# Mutating a nanobody against a RelE/ParE family toxin

The target is a type II toxin-antitoxin system RelE/ParE family toxin from Alphaproteobacteria.

Target sequence: MGWVVEFLNVEVRHELEAQPKDILANFLRISRLIEAHGLQKVHEPYVKHLEGRLWEMRMKGRDGIARAVYVTAAERRVVIVRVFTKKTQKTPRSEIELALKRAKEVL

Starting nanobody: EVQLVESGGGLVQPGRSLTLSCAASGSTSGIKFKGWYRQAPGKQRELVAAIDDTGIYYADSVKGRFTISRDNAKNSIYLQMNSLRPEDTALYYCARARRNSVFNYYWGQGTQVTVSS

The two are predicted to dock like this:
Amino acid sequence: MGWVVEFLNVEVRHELEAQPKDILANFLRISRLIEAHGLQKVHEPYVKHLEGRLWEMRMKGRDGIARAVYVTAAERRVVIVRVFTKKTQKTPRSEIELALKRAKEVL
Amino acid sequence: EVQLVESGGGLVQPGRSLTLSCAASGSTSGIKFKGWYRQAPGKQRELVAAIDDTGIYYADSVKGRFTISRDNAKNSIYLQMNSLRPEDTALYYCARARRNSVFNYYWGQGTQVTVSS
């Protein structure tokens, strides 16, 4: 009860919506689980810690895996701050730095 | 609930301009995201332009040609489309969401824009 998944802003919403349909469907499924059951009921392999405040959601599709980087915020909010397609096993430093910068907007 | 009605579409020649309008009625409190999407035949729907509390977004394909604006007194957003090209041909939808939420979207039925000689 009470959890909400939100985009930080229009730019982040676009980053998700530019993904293939199967990636988008998986994002929506994980987000619905979070909203219905609470973030604490959603575990690996769906989510994992990255660095500092940052966590990531993993959305598998036919042609690869996309990541939605999020932070938790007051009032039981999951705020998506970056979405990108992973081409390598390791999340690039540039993605982490961008997500950390954006996360400063979230209280 | 929120009802959205688009208008302003039509058939135009390349290089011409159109203005799309989207009027909202019903309860609009808490709406943060307001945007225009388009979908051409055989393609995925794409976000064309959007506005929220933090700023404005334009797709790269329309930057410098399209302008989103809003009139809060009329509960409306607009899309000024200049220098239209055949690849802008699509069904254009307006959309709104409360709190930038993933799930609480409202959609219009769309207005057709066709750019052809």
């Amino acid at each position: 009860m009470g959890w909400v998944v939100e985009f930080l802003n229009v730019e982040v919403r676009h980053e998700l919506e530019a993904q293939p349909k199967d990636i988008l469907a998986n994002f929506l499924r994980i987000s619905r689980l979070i909203e219905a059951h609470g973030l604490q009921k959603v575990h690996e392999p769906y989510v994992k810690h990255l660095e500092g405040r940052l966590w990531e959601m993993r959305m598998k599709g036919r042609d690869g895996i996309a990541r939605a980087v999020y932070v938790t915020a007051a009032e039981r909010r999951v705020v998506i701050v970056r979405v990108f397609t992973k081409k390598t096993q390791k999340t690039p430093r540039s993605e982490i730095e961008l997500a950390l910068k954006r996360a400063k907007e979230v209280l | 609930e929120v009802q959205l009605v688009e208008s302003g579409g039509g058939l135009v020649q390349p290089g011409r301009s159109l203005t799309l309008s989207c009027a909202a009625s019903g309860s609009t409190s808490g709406i943060k995201f307001k945007g225009w999407y388009r979908q051409a035949p055989g393609k995925q729907r794409e976000l064309v332009a959007a506005i929220d509390d933090t700023g404005i977004y334009y797709a790269d394909s329309v930057k410098g040609r399209f302008t989103i604006s809003r009139d809060n007194a009329k509960n409306s957003i607009y899309l000024q489309m200049n220098s239209l090209r055949p690849e802008d041909t699509a069904l254009y939808y307006c959309a709104r969401a409360r709190r930038n939420s993933v799930f609480n979207y409202y959609w219009g039925q769309g207005t057709q824009v066709t750019v052809s000689s």

Every structure and outcome here is a computed prediction, and none is measured.

## I51H and N100D

In the binder, I51 of CDR2 only grazes target V10, while N100 of CDR3 forms a backbone-to-backbone hydrogen bond with target F7. Relative to the starting design, the two mutations are likely detrimental to binding, and neither is kept.

The candidate cannot be placed reliably on the target. A new negative charge near target E6 could be unfavorable, as could a polar residue at the usually buried position 51, but the effects cannot be separated.

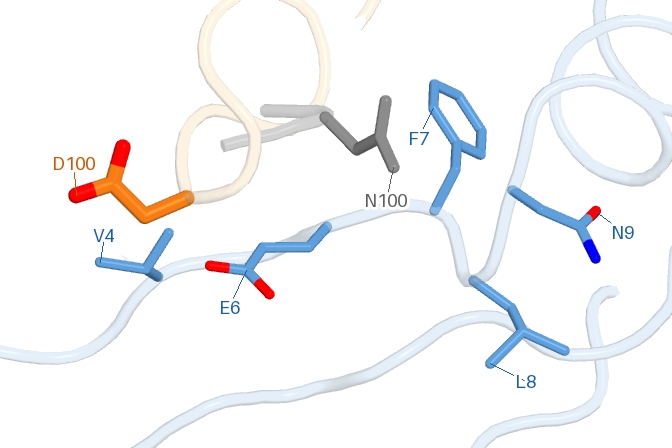
N100D laid onto the earlier design's pose, with the old side chain gray, the new one orange, and target V4, E6, F7, L8 and N9 blue. Dashes in these pictures mark polar contacts in a single prediction; the description keeps to bonds found in a majority of the models.

## Y57G and F103G

Binder Y57 in CDR2 rests on target V10 and H14 and hydrogen-bonds to H14. Binder F103 in CDR3 lies against the target's helical L28, S31, R32 and E35. Calculations indicate that removing both rings is roughly neutral toward complex formation, so the starting design stays.

G57 bonds to target H14 through its backbone, and G103 has no lasting contact. Binder L47 gains target R13 and E17, while binder F33 and A50 leave target V10. This rearrangement may offset the missing rings.

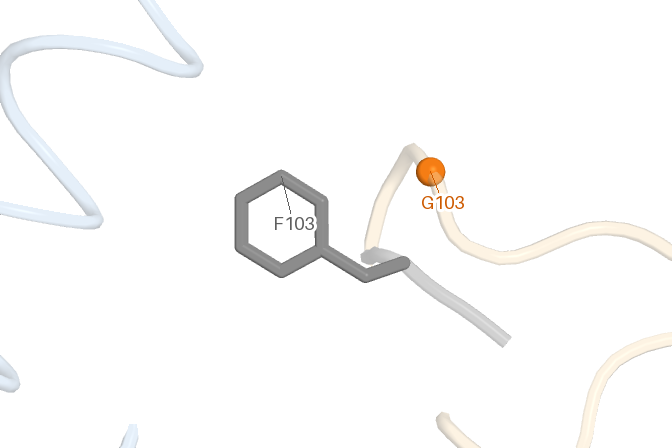
F103G, with the old binder laid onto the new pose and no target residue near enough to draw.

## G30N

Binder G30 lies in CDR1 and makes no persistent contact with the target. Against the starting design, G30N likely wins on binding, and it is carried forward.

N30 also stays clear of the target, so contacts do not explain the gain. Replacing a flexible glycine may steady the loop.

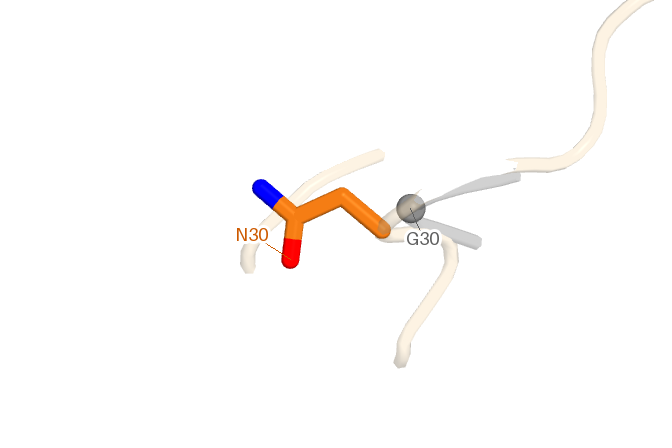
G30N, with no target residue near enough to draw.

## R99K

Binder R99 in CDR3 forms salt bridges with target E6 and E75, close to the like charge of target R77. In the R99K candidate, binding is predicted to be weaker than in the best design so far, and arginine stays.

K99 merely brushes target E6, and binder D52 loses its packing against target N9. Lysine may retain the cost of a positive charge near target R77 without the compensating salt bridges.

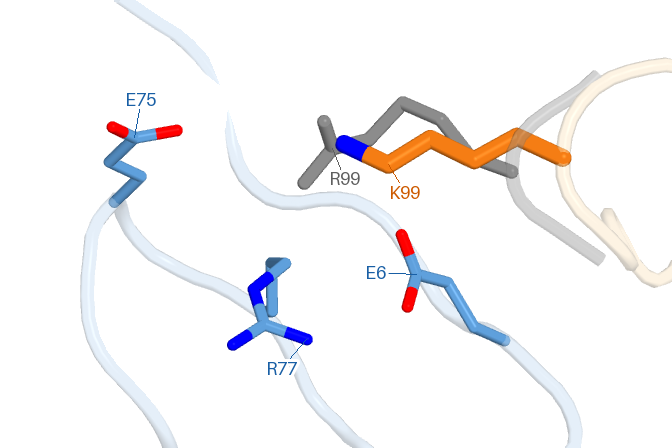
R99K beside target E6, E75 and R77.

## F33Q

Binder F33 in CDR1 sits against V10 and R13 of a target helix. Relative to the best design so far, F33Q is likely detrimental to binding, and it is dropped.

Q33 keeps both contacts and adds hydrogen bonds to target R13 and the backbone of target N9. The backbone of binder S101 also bonds to R13. However, binder Y57 leaves target V10, and binder R99 loses its bridge to target E6. Polar groups pay to shed water, so the new bonds may be worth less than the nonpolar ring.

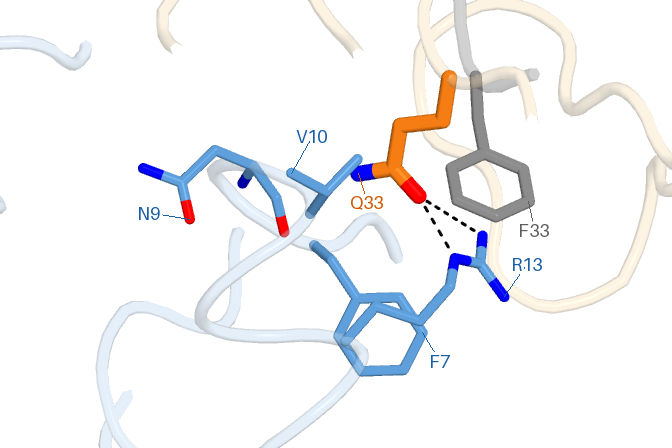
F33Q among target F7, N9, V10 and R13.

## I51V and Y105E

Binder I51 lightly touches target V10. Binder Y105 in CDR3 leans on target R13 and hydrogen-bonds to it and to target E17. Calculations indicate that the pair favors complex formation, and both mutations join G30N.

V51 remains marginal to the interface, and E105 holds no steady contact. Target R13 instead bonds to binder N104 and the backbone of binder S101. The loop may engage this arginine better without the tyrosine, although neither mutation can be credited alone.

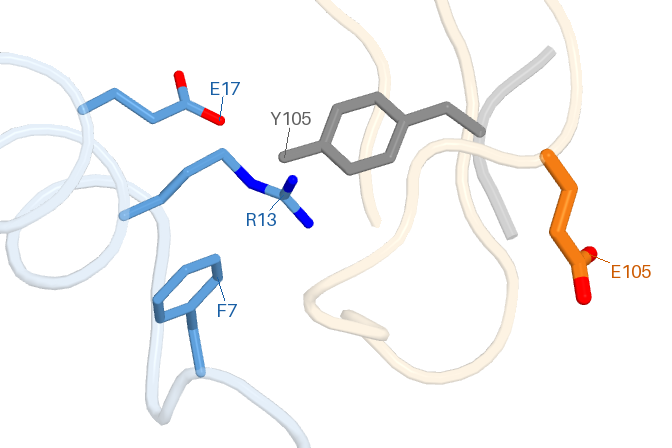
Y105E near target F7, R13 and E17.

## F103L

Binder F103 covers target L28, S31, R32 and E35. Against the best design so far, F103L likely loses on binding, and phenylalanine is retained.

L103 keeps the polar neighbors but no longer reaches target L28. That hydrophobic contact probably matters in this pose. The earlier tie with glycine here came with a second mutation and a rearranged interface.

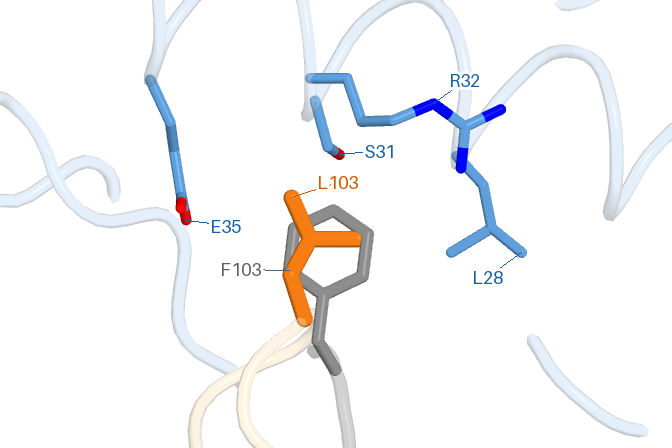
F103L against target L28, S31, R32 and E35.

## R99A

Binder R99 still pairs with target E6 and E75, near target R77. In the R99A candidate, modelled binding is about as strong as in the best design so far, which remains unchanged.

A99 only grazes target E6, while the binder's framework Q44 gains a hydrogen bond to the backbone of target Q19. The salt bridges seem to offer little net benefit, perhaps because repulsion from target R77 offsets them.

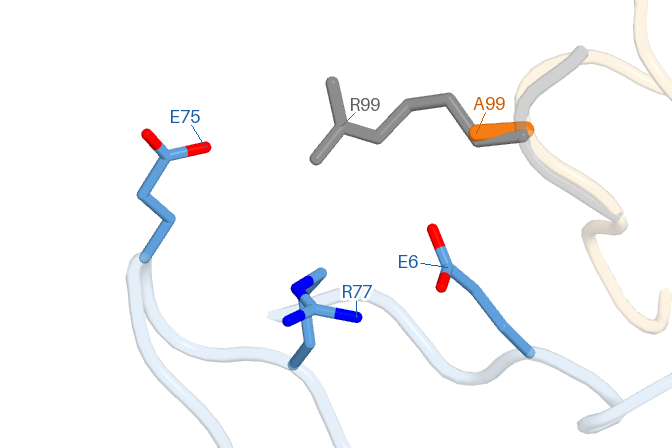
R99A beside target E6, E75 and R77.

## F33Y

This mutation adds a hydroxyl to the binder ring that contacts target V10 and R13. Relative to the best design so far, F33Y is likely detrimental to binding, and it is not adopted.

Y33 touches the same residues, but binder D52 no longer packs against target N9. The hydroxyl finds no hydrogen-bond partner on the target. Together with F33Q, this suggests a preference for a nonpolar side chain.

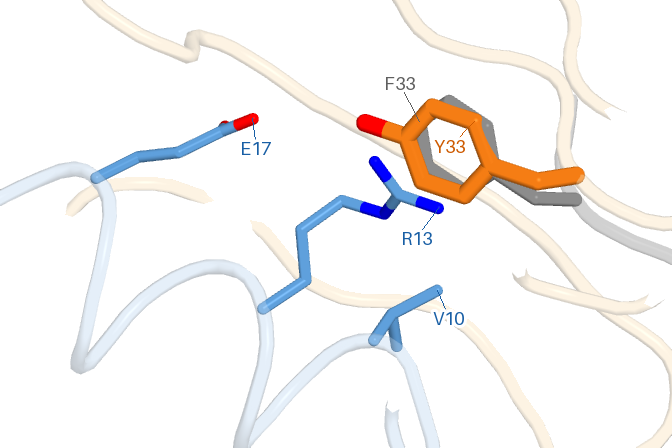
F33Y near target V10, R13 and E17.

## V102M and F103Y

Binder V102 in CDR3 pairs its backbone with that of target V5 and nestles among target V5, E6, F7 and F27. Neighboring F103 spans target L28, S31, R32 and E35. Calculations indicate that the pair strongly disfavors complex formation, and both are discarded.

M102 contacts target F7, L16, F27 and L28 but loses the backbone bond, while Y103 retains only target L28. The larger side chains may lever the loop off the target's strand, though their separate shares are unknown.

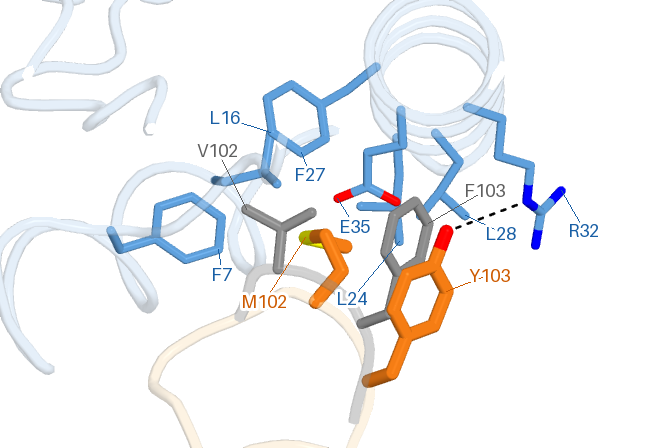
V102M and F103Y among target F7, L16, L24, F27, L28, R32 and E35.

## F33R and S101N

Binder F33 rests on target V10 and R13, and the backbone of binder S101 in CDR3 bonds to that same arginine. Against the best design so far, this candidate likely loses on binding by a wide margin, and it is rejected.

No dependable bound structure emerges. Repulsion between binder R33 and target R13 is plausible, but S101N may also contribute.

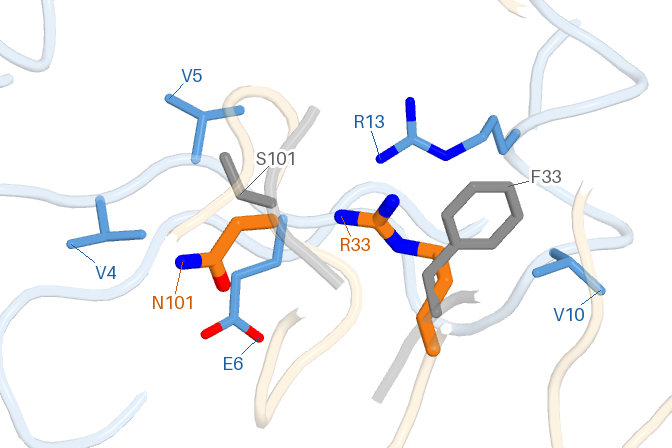
S101N and F33R with target V4, V5, E6, V10 and R13.

## N100M

Binder N100 holds target F7 through a bond between their backbones. In the N100M candidate, binding is expected to be about as strong as in the best design so far, so asparagine stays.

M100 preserves the bond and adds packing against target N9. The tolerance probably reflects an interaction carried by the main chain.

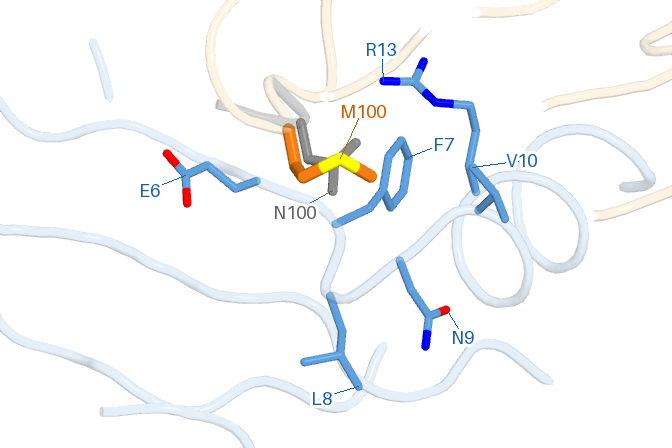
N100M beside target E6, F7, L8, N9, V10 and R13.

## G55S and R99G

Binder G55 in CDR2 scarcely reaches target V10, and binder R99 bridges to target E6 and E75 beside R77. Relative to the best design so far, the pair is likely beneficial for binding, and both are carried forward.

S55 packs against target N9 and hydrogen-bonds to the backbone of target V10. G99 makes no lasting contact, and binder Q44 bonds to the backbone of target Q19, as it does with R99A. Since R99A ties, serine's contacts are a plausible source of the gain, but glycine's flexibility could also matter.

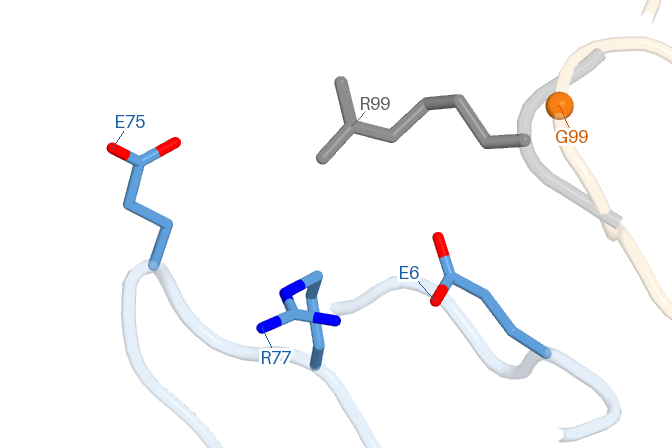
R99G beside target E6, E75 and R77.

## N104P

Binder N104 in CDR3 hydrogen-bonds to target R13. Calculations indicate that N104P disfavors complex formation, and it is set aside.

P104 only skims target R13, and the bond from binder Q44 to target Q19 disappears. Proline lacks the polar side chain and restricts the backbone, and either could loosen the loop's hold.

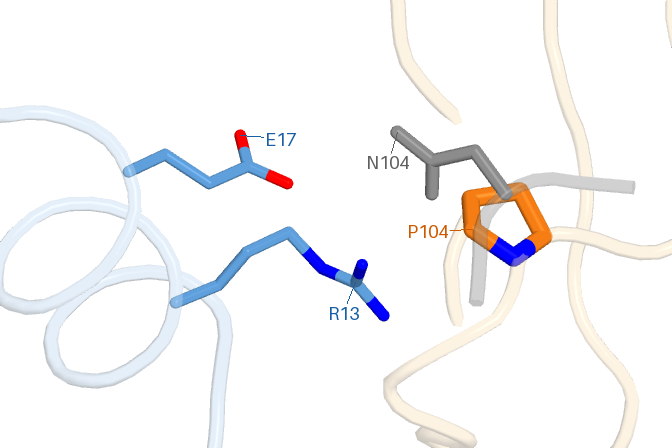
N104P near target R13 and E17.

## Y57L and S101L

Binder Y57 covers target V10 and H14 and hydrogen-bonds to the latter, while the backbone of binder S101 bonds to target R13. Against the best design so far, the pair likely loses heavily on binding, and neither is kept.

L57 maintains the packing without the hydrogen bond. L101 keeps its backbone bond and adds contact with target V4, while binder Q44 releases target Q19. The lost polar contacts may contribute, but they do not clearly explain so large a drop.

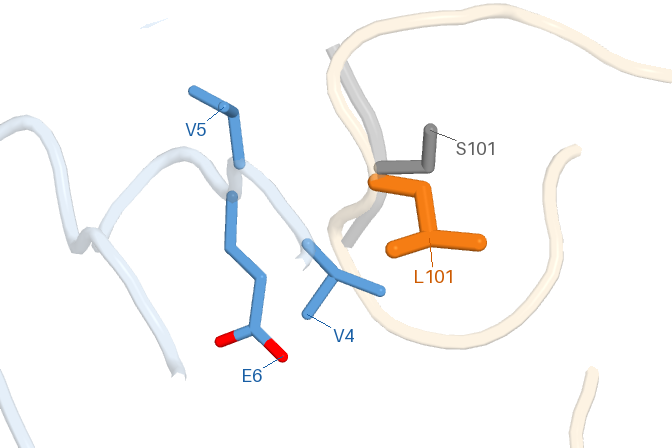
S101L beside target V4, V5 and E6.

## V51I and F103L

Binder V51 just brushes target V10, and binder F103 lies on target L28, S31, R32 and E35. In this candidate, predicted binding is far weaker than in the best design so far, and both mutations are dropped.

I51 remains peripheral, and L103 again misses target L28. Binder N104 loses target R13, which pairs instead with binder E105, now near the like charge of target E17. The drop exceeds that of F103L alone, suggesting an indirect role for position 51, although the parent designs differ.

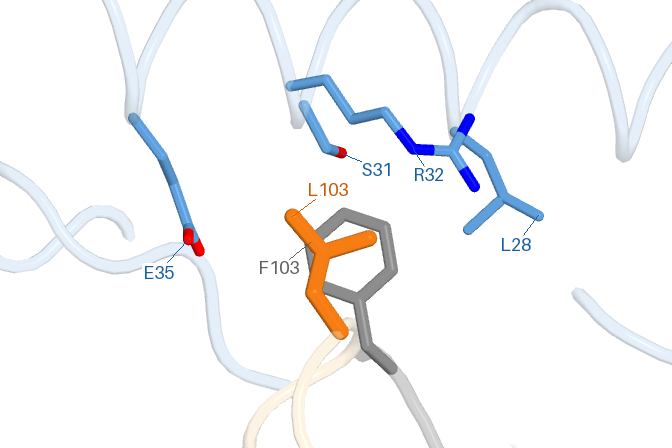
F103L with target L28, S31, R32 and E35.

## The final design

The best design overall carries G30N, I51V, G55S, R99G and Y105E. It is predicted to bind far better than the starting nanobody, with a confidently modelled interface.

Final sequence: EVQLVESGGGLVQPGRSLTLSCAASGSTSNIKFKGWYRQAPGKQRELVAAVDDTSIYYADSVKGRFTISRDNAKNSIYLQMNSLRPEDTALYYCARARGNSVFNEYWGQGTQVTVSS

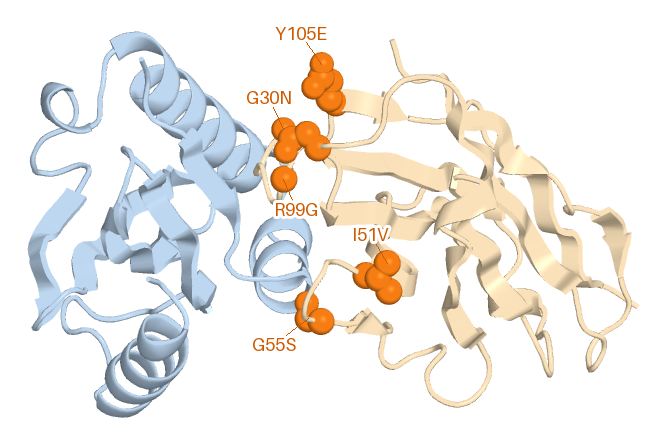
The final complex, with the target pale blue, the binder pale orange and side chains that differ from the start as orange spheres.

## What this target wants from a binder

The predictions favor a CDR3 whose backbone at 100 and 102 pairs with target F7 and V5. Compact V102 and aromatic F103 suit this arrangement, with the ring reaching target L28. Position 100 accepts methionine as well as asparagine, and position 99 can be small and uncharged.

Along the target helix bearing V10, R13, H14 and E17, they favor nonpolar binder F33 amid hydrogen-bonding partners. Binder D52 and S55 meet the backbone of target V10, binder Y57 meets target H14, and framework Y37 meets target E17. Binder N104 and the S101 backbone hold target R13. Binder N30, V51 and E105 belong to favored candidates despite little or no direct contact.

The predictions argue against polar or charged residues at binder position 33, lysine at 99, leucine at 103 and proline at 104. They also disfavor enlarging 102 and 103 together, placing leucines at both 57 and 101, and combining I51H with N100D.